Scientist: What is the target?

Colleague: A bacterial protein known as S23 ribosomal protein, or possibly one domain of it. The binder is a nanobody aimed at a helical face.

Scientist: The target sequence is MTEVNLGINSFRDLKVWQNGLIIAHEIYLLTKKLPREEVFGLSSQMRRAAVSVPSNIAEGRSRGSRKDFSQFLHIAIGSLSELETQLLLLEMIYPEIKVGDIMKMINEEQKMLAGLLRSMKNPVSPKTQIPASP

The starting nanobody is QVQLVESGGGLVRTGGSLRLSCAASGSISSRNVFKWYRQAPGLQREWIATIVSDELTMYASSVEGRFTGSRENEETVYLYLNNLEPEDTAVYYCEVLFIPTQESYWGQGTQVTVSS

The two are predicted to dock like this:
Amino acid sequence: MTEVNLGINSFRDLKVWQNGLIIAHEIYLLTKKLPREEVFGLSSQMRRAAVSVPSNIAEGRSRGSRKDFSQFLHIAIGSLSELETQLLLLEMIYPEIKVGDIMKMINEEQKMLAGLLRSMKNPVSPKTQIPASP
Amino acid sequence: QVQLVESGGGLVRTGGSLRLSCAASGSISSRNVFKWYRQAPGLQREWIATIVSDELTMYASSVEGRFTGSRENEETVYLYLNNLEPEDTAVYYCEVLFIPTQESYWGQGTQVTVSS
């Protein structure tokens, strides 16, 4: 059939992209618990960082080169590190807000992205040089 | 009110499979997210899966590739446990989060025991 959607729509099949969407959704739910004075503070900053994760994965995959994909994956990892920092700060300021589960989700995504990047640095002789997913 | 009941646990040999069910009843919000957790004896509760829709699920790396979540409808999700190992022995808990209200409900858990 149509097959050949090898690079263009394949970002939706990437587990790292799907996980990024779920993490962003969780961050939106979490930040609704913050007080109103954080609307333009932590809430806004965390939501921006969270949306950046799946957005950069999708953009990098859509550009179609391994080099571009790697660059955008590093940007996504940077955004996860930003989120991790913001969650640690949120826990210090608002200890009643539980961050353990979302922190674990972020750590799992970091591991998966790191693994994907490693597989792209050491291309063996497979037909495709970009791994299908985790 | 809302009640959440897990079922499907039991004793299984290493390498076996189980299907856990999580069913919500009562005044259910149609916009919801189901999550699965487990707690082994003496350990902290561990998040293992989030099920937003059939197409949008996330798993902890400890179960990725072996466990699969699915949503039957707004009230019921499943967790298929495959290639079970003794380390998977735990009480498995389900949580449903209602998006509009951010109310969360938990079941009482179902025991999974994996023998060597």
């Amino acid at each position: 059939m149509t097959e050949v959607n090898l690079g263009i729509n394949s970002f939706r099949d990437l587990k790292v992209w799907q996980n990024g969407l779920i993490i962003a959704h969780e961050i939106y739910l979490l930040t609704k618990k913050l007080p109103r004075e954080e609307v333009f503070g932590l809430s806004s900053q965390m939501r921006r960082a969270a949306v950046s994760v799946p957005s950069n994965i999708a953009e990098g995959r859509s550009r179609g080169s391994r080099k571009d994909f790697s660059q955008f994956l590093h940007i996504a990892i940077g955004s996860l590190s930003e989120l991790e920092t913001q969650l640690l700060l949120l826990e210090m300021i608002y200890p009643e807000i539980k961050v353990g589960d979302i922190m674990k989700m972020i750590n799992e995504e970091q591991k998966m992205l790191a693994g994907l990047l490693r597989s792209m640095k050491n291309p063996v002789s497979p037909k495709t040089q970009i791994p299908a997913s985790p | 009110q809302v009640q959440l009941v897990e079922s499907g646990g039991g004793l299984v040999r290493t390498g076996g499979s189980l299907r856990l069910s999580c069913a919500a009843s009562g005044s259910i919000s149609s916009r919801n997210v189901f999550k699965w957790y487990r707690q082994a004896p003496g350990l902290q509760r561990e998040w293992i899966a989030t099920i937003v829709s059939d197409e949008l699920t996330m798993y902890a790396s400890s179960v990725e590739g072996r466990f699969t979540g699915s949503r039957e409808n707004e009230e019921t999700v499943y967790l298929y446990l495959n290639n079970l190992e003794p380390e998977d022995t735990a009480v498995y808990y389900c949580e449903v989060l209602f998006i509009p209200t951010q109310e969360s409900y938990w079941g009482q858990g179902t025991q999974v025991t994996v023998s060597s």

How do they meet?

Colleague: Every structure and binding outcome here is a prediction, with nothing measured. Numbering is sequential along each chain, not an antibody scheme. The binder's T50, L56 and M58 gather around target I22, while its W47 lies against target D101, K104 and M105. Binder K35, R45 and E46 form salt bridges with target E26, D101 and K104, respectively. Binder Y37 hydrogen-bonds to target D101 and S61 to target E108, and CDR3 reaches target L29 and K32.

Scientist: One mutant changes the binder's CDR2, with L to K at position 56 and M to F at position 58. L56 touches target Q18, L21 and I22, and M58 touches N19, I22, I23 and M105. What happens?

Colleague: It ranks far worse than the start, with no reliable placement on the target. A charge and a rigid ring may fit this largely nonpolar patch poorly, though either could be responsible.

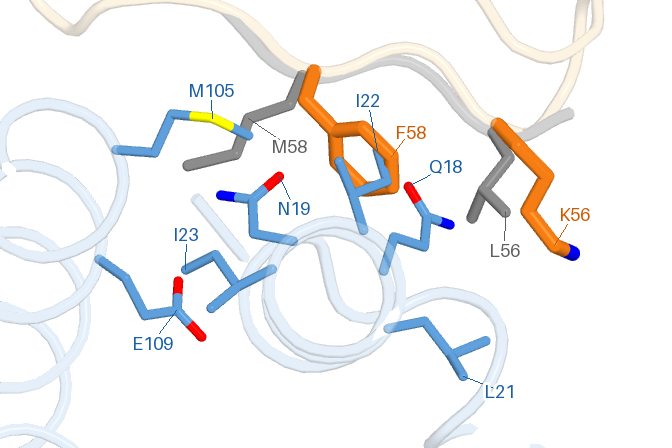
Binder L56K and M58F overlaid on the earlier pose near target Q18, I22 and M105, with old side chains gray, new ones orange and target residues blue. Throughout, dashed lines are the polar contacts of just the one model drawn; some don't hold up in repeat predictions, and the text doesn't count them.

Scientist: What about I to N at position 99 and P to E at position 100, in CDR3? I99 rests against target L29, and P100 has no lasting contact.

Colleague: That is predicted to improve binding, and both substitutions carry forward. N99 still meets L29 and adds a hydrogen bond to target H25, while E100 stays free. The new bond may outweigh losing binder E46's salt bridge and binder Q102's hydrogen bond to the target's L29 backbone.

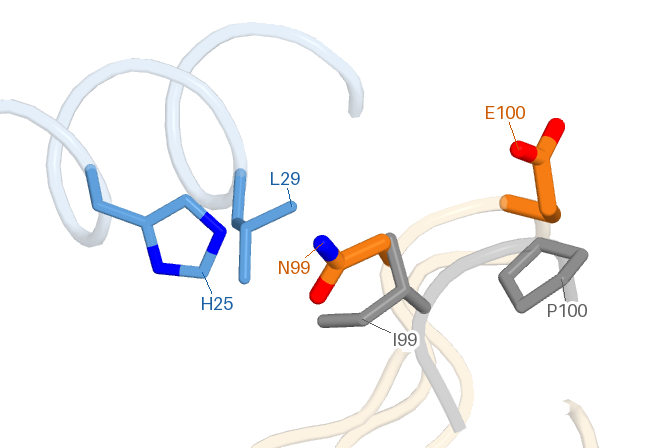
Binder I99N and P100E with target H25 and L29.

Scientist: Take E to R at position 55 and L to E at position 97. E55 grazes target Q18, and L97 leans on target L29.

Colleague: The mutant ranks about level with the best design so far and is not kept. R55 forms a salt bridge with target D13 and E97 with target K33, and binder E46 regains its own, but N99 loses its bond to H25. Exposed charge pairs often yield little, since water already satisfies them.

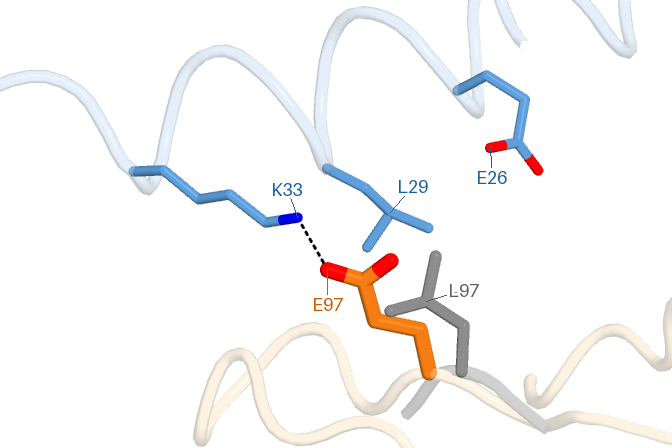
Binder L97E with target E26, L29 and K33.

Scientist: And V to Q at position 52 with L to T at position 56? V52 only brushes target I22, which L56 also contacts.

Colleague: This is expected to be a far weaker binder, and its pose is uncertain. Both replacements are more polar, which may leave I22 poorly covered.

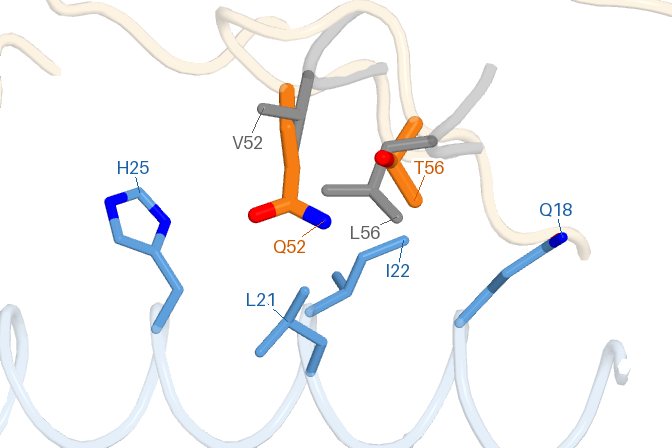
Binder V52Q and L56T overlaid on the earlier pose near target Q18, L21, I22 and H25.

Scientist: Suppose we have V to W at position 52, at the edge of target I22, and N to L at position 99, where N99 contacts target H25 and L29.

Colleague: The pair is predicted to diminish binding greatly. W52 lies against I22 and H25, but L99 just skims H25 and the pose moves. Binder Y37 loses target D101, and W47 loses target K104. The large ring may displace the nanobody, and leucine cannot supply asparagine's side-chain hydrogen bond.

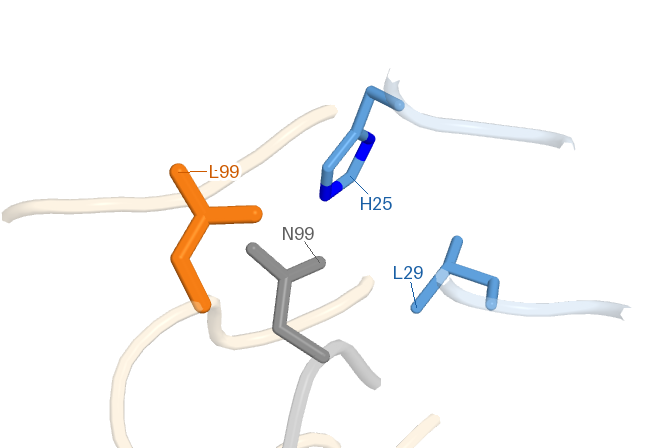
Binder N99L with target H25 and L29.

Scientist: How about E to G at position 55 and L to F at position 56? E55 is marginally near target Q18, and L56 covers Q18, L21 and I22.

Colleague: It ranks far below the best design so far, without a dependable binding mode. Phenylalanine is nonpolar like leucine, so shape may matter here, although glycine could also loosen the loop.

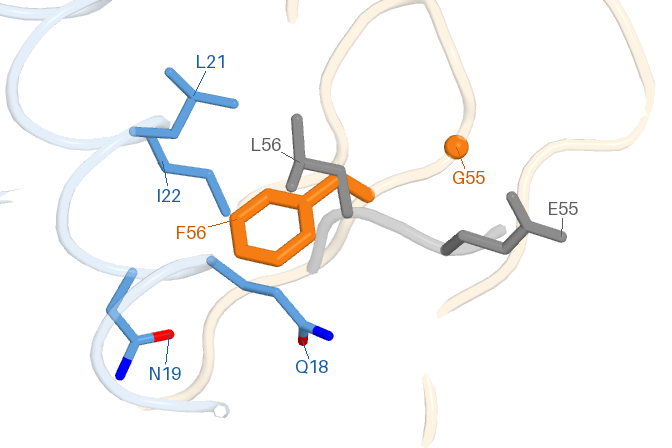
Binder E55G and L56F overlaid on the earlier pose near target Q18, L21 and I22.

Scientist: Consider Y to A at position 59 and L to I at position 97. Y59 lightly touches target K15, and L97 sits against target L29.

Colleague: These are expected to reduce affinity sharply. A59 makes no persistent contact, I97 hardly reaches L29, and binder M58 loses target I23. Perhaps the tyrosine holds its neighbour M58 in place.

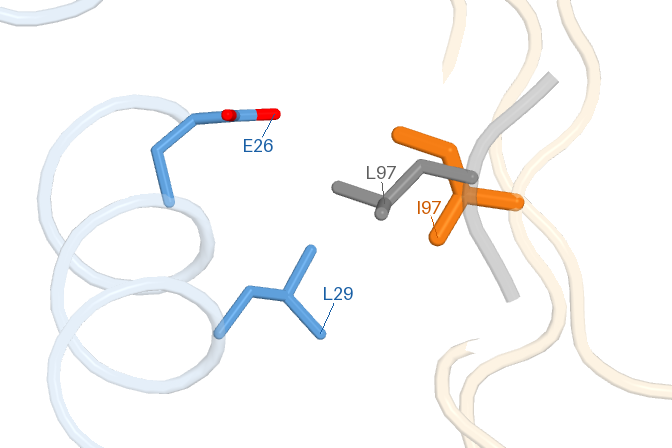
Binder L97I with target E26 and L29.

Scientist: What of K to V at position 35 and T to D at position 57? K35 pairs with target E26, and T57 has a backbone hydrogen bond with target K15.

Colleague: Together they are predicted to impair binding severely, and no trustworthy complex emerges. Valine would leave E26 without its positive partner, a plausible cause, but D57 may contribute.

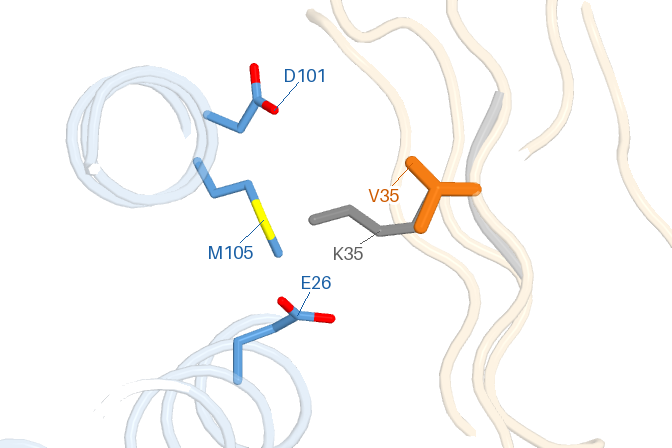
Binder K35V overlaid on the earlier pose near target E26, D101 and M105.

Scientist: Then V to P at position 52 and Y to F at position 59? The old residues make only glancing contact, with target I22 and K15 respectively.

Colleague: That mutant ranks far worse and has no well-defined pose. Such light contacts don't explain it. Proline might distort CDR2, or the tyrosine's hydroxyl might support the binder's own structure.

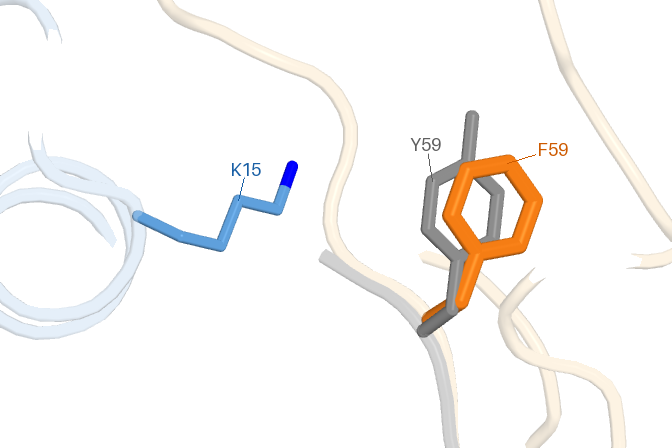
Binder Y59F overlaid on the earlier pose near target K15.

Scientist: In CDR3, take N to I at position 99 and Q to G at position 102. N99 hydrogen-bonds to target H25 and touches L29, while Q102 lies along target K32 and K33.

Colleague: We would expect a weaker binder. I99 touches H25 and L29 and makes a backbone hydrogen bond with K32, but the bond to H25 is gone. G102 scarcely reaches K33. Both the missing bond and a floppier loop could count against it.

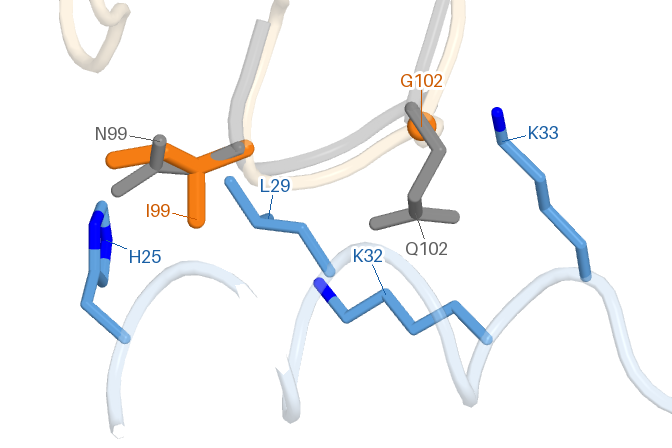
Binder N99I and Q102G with target H25, L29, K32 and K33.

Scientist: What about F to N at position 98 and Q to A at position 102? F98 has no regular contact, and Q102 is against those same two target lysines.

Colleague: This is predicted to boost binding, and it becomes the best design so far. A102 settles against target L29, which N98 grazes and N99 leaves. Binder N99 and E100 gain backbone hydrogen bonds with target K32, and E46 recovers its bridge to target K104, though Y37 loses its hydrogen bond. The smaller residues may let the loop seat better, but their effects can't be separated.

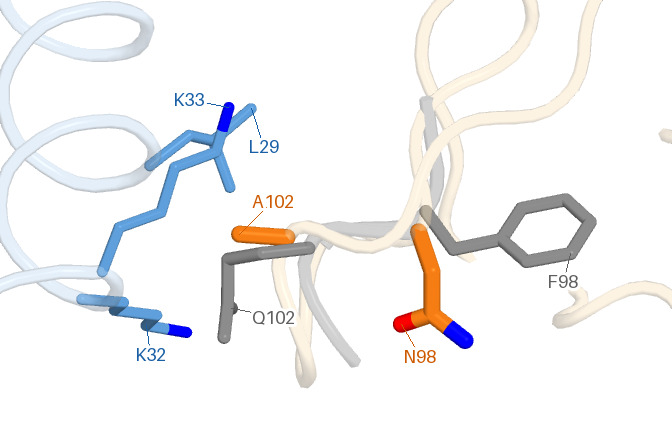
Binder F98N and Q102A with target L29, K32 and K33.

Scientist: From there, how do L to W at position 97 and A to D at position 102 fare? Both old residues touch target L29.

Colleague: The mutant ranks worse. W97 keeps the L29 contact and D102 forms a salt bridge with target K32, but binder N99 and E100 lose their backbone bonds with K32. The added bulk or the new charge pair may pull the loop out of position.

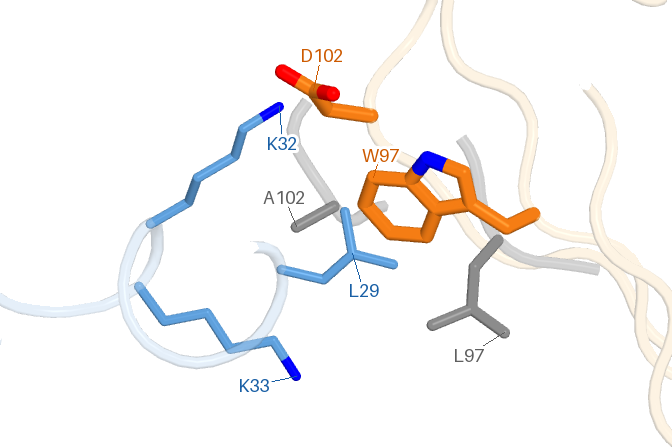
Binder L97W and A102D with target L29, K32 and K33.

Scientist: And L to F at position 56 with N to L at position 99? L56 meets target Q18, L21 and I22, and N99 now touches target H25 and has that backbone bond with K32.

Colleague: Predicted binding is greatly diminished, and the docking is unreliable. Each substitution has already appeared in a poorly ranked pair, so both are suspect, though neither is isolated.

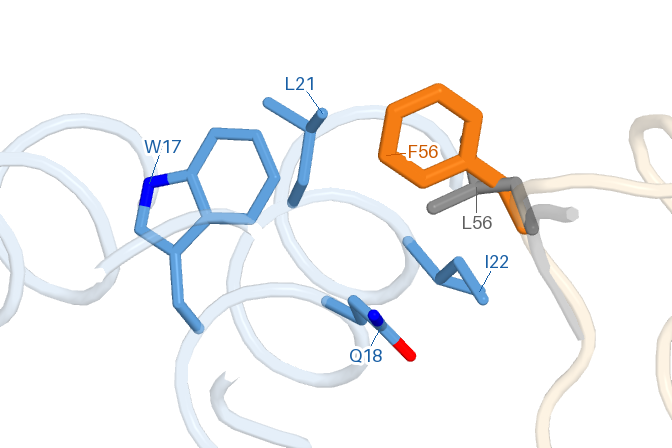
Binder L56F overlaid on the earlier pose near target W17, Q18, L21 and I22.

Scientist: Suppose K to R at position 35 and T to R at position 50. K35 bridges to target E26, and T50 rests on target I22.

Colleague: That is expected to be a much weaker binder. Yet both arginines pair with E26, and R50 also touches I22 and hydrogen-bonds to target H25. Binder L56 loses target L21. The contacts don't account for so large a drop, but two bulky positive groups may crowd and repel each other.

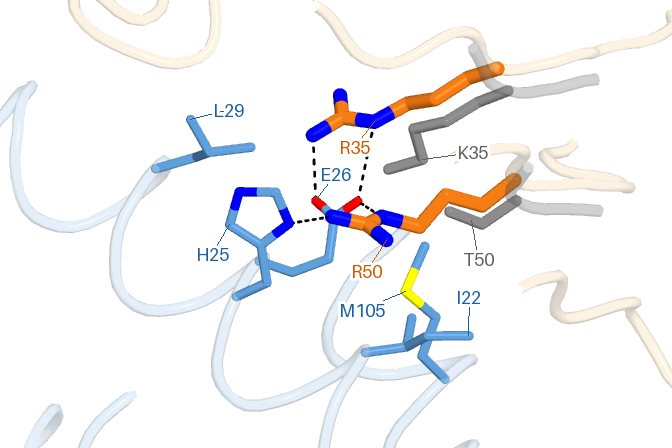
Binder K35R and T50R with target I22, H25 and E26.

Scientist: How about Y to Q at position 59 and E to W at position 100? Y59 brushes target K15, and E100 has a backbone bond with target K32.

Colleague: They are predicted to impair binding heavily. W100 keeps the backbone bond, but Q59 has no stable contact and binder M58 again loses target I23. That echoes the A59 mutant and suggests a supporting role for the tyrosine.

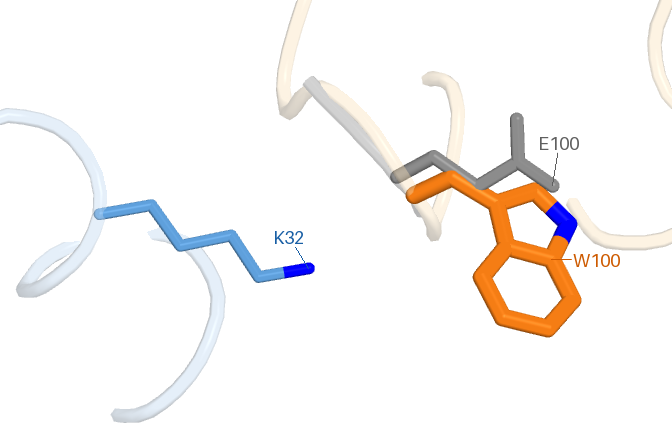
Binder E100W with target K32.

Scientist: What about N to D at position 32, in CDR1, and L to T at position 97? Binder N32 has no consistent contact, and L97 lies against target L29.

Colleague: This is expected to enhance affinity, and both are kept. D32 also stays free, T97 only skims L29, and binder Y37 regains its hydrogen bond to target D101. The effect may be indirect, since the substituted residues gain no contacts themselves.

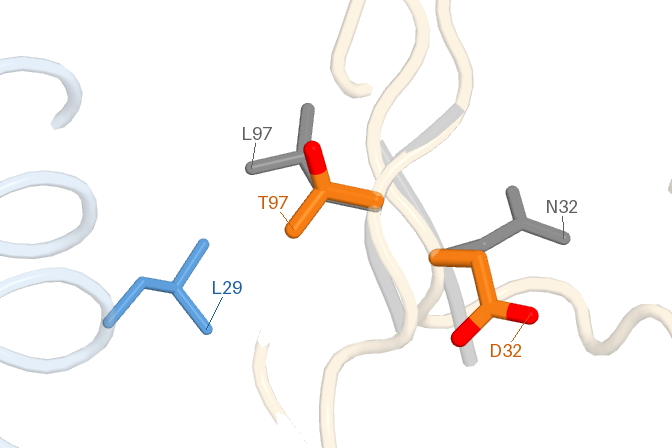
Binder N32D and L97T with target L29.

Scientist: Which design is best overall?

Colleague: That last mutant, which ranks far better than the start and has a confidently predicted interface. It carries D32, T97, N98, N99, E100 and A102.

Its sequence is QVQLVESGGGLVRTGGSLRLSCAASGSISSRDVFKWYRQAPGLQREWIATIVSDELTMYASSVEGRFTGSRENEETVYLYLNNLEPEDTAVYYCEVTNNETAESYWGQGTQVTVSS

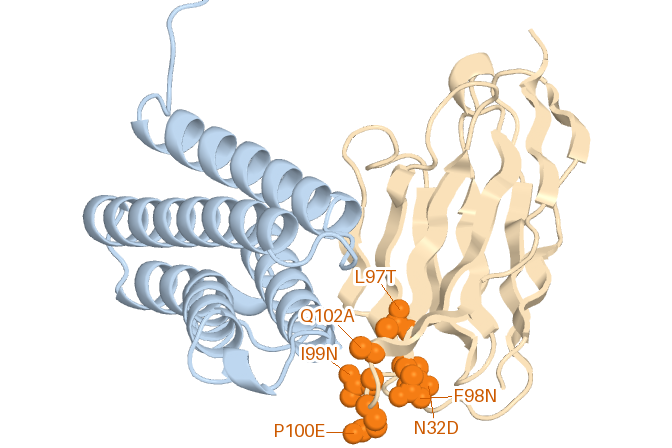
The whole final complex, with the target pale blue, the binder pale orange and side chains that differ from the start as orange spheres.

Scientist: So what does this target want from a binder?

Colleague: The predictions favor keeping T50, L56 and M58, modest or flexible side chains around target I22, and V52 and Y59 nearby. They favor lysine at binder position 35 facing target E26, and a framework with W47 against target M105, Y37 bonding to D101, E46 to K104 and S61 to E108. In CDR3 they favor asparagine at 99 to bond with target H25, alanine at 102 against L29, and backbone bonding with K32.

They argue against replacing L56, V52 or Y59, crowding E26 with arginines, or adding salt bridges at the expense of existing hydrogen bonds. Because all substitutions come in pairs, these preferences remain inferences.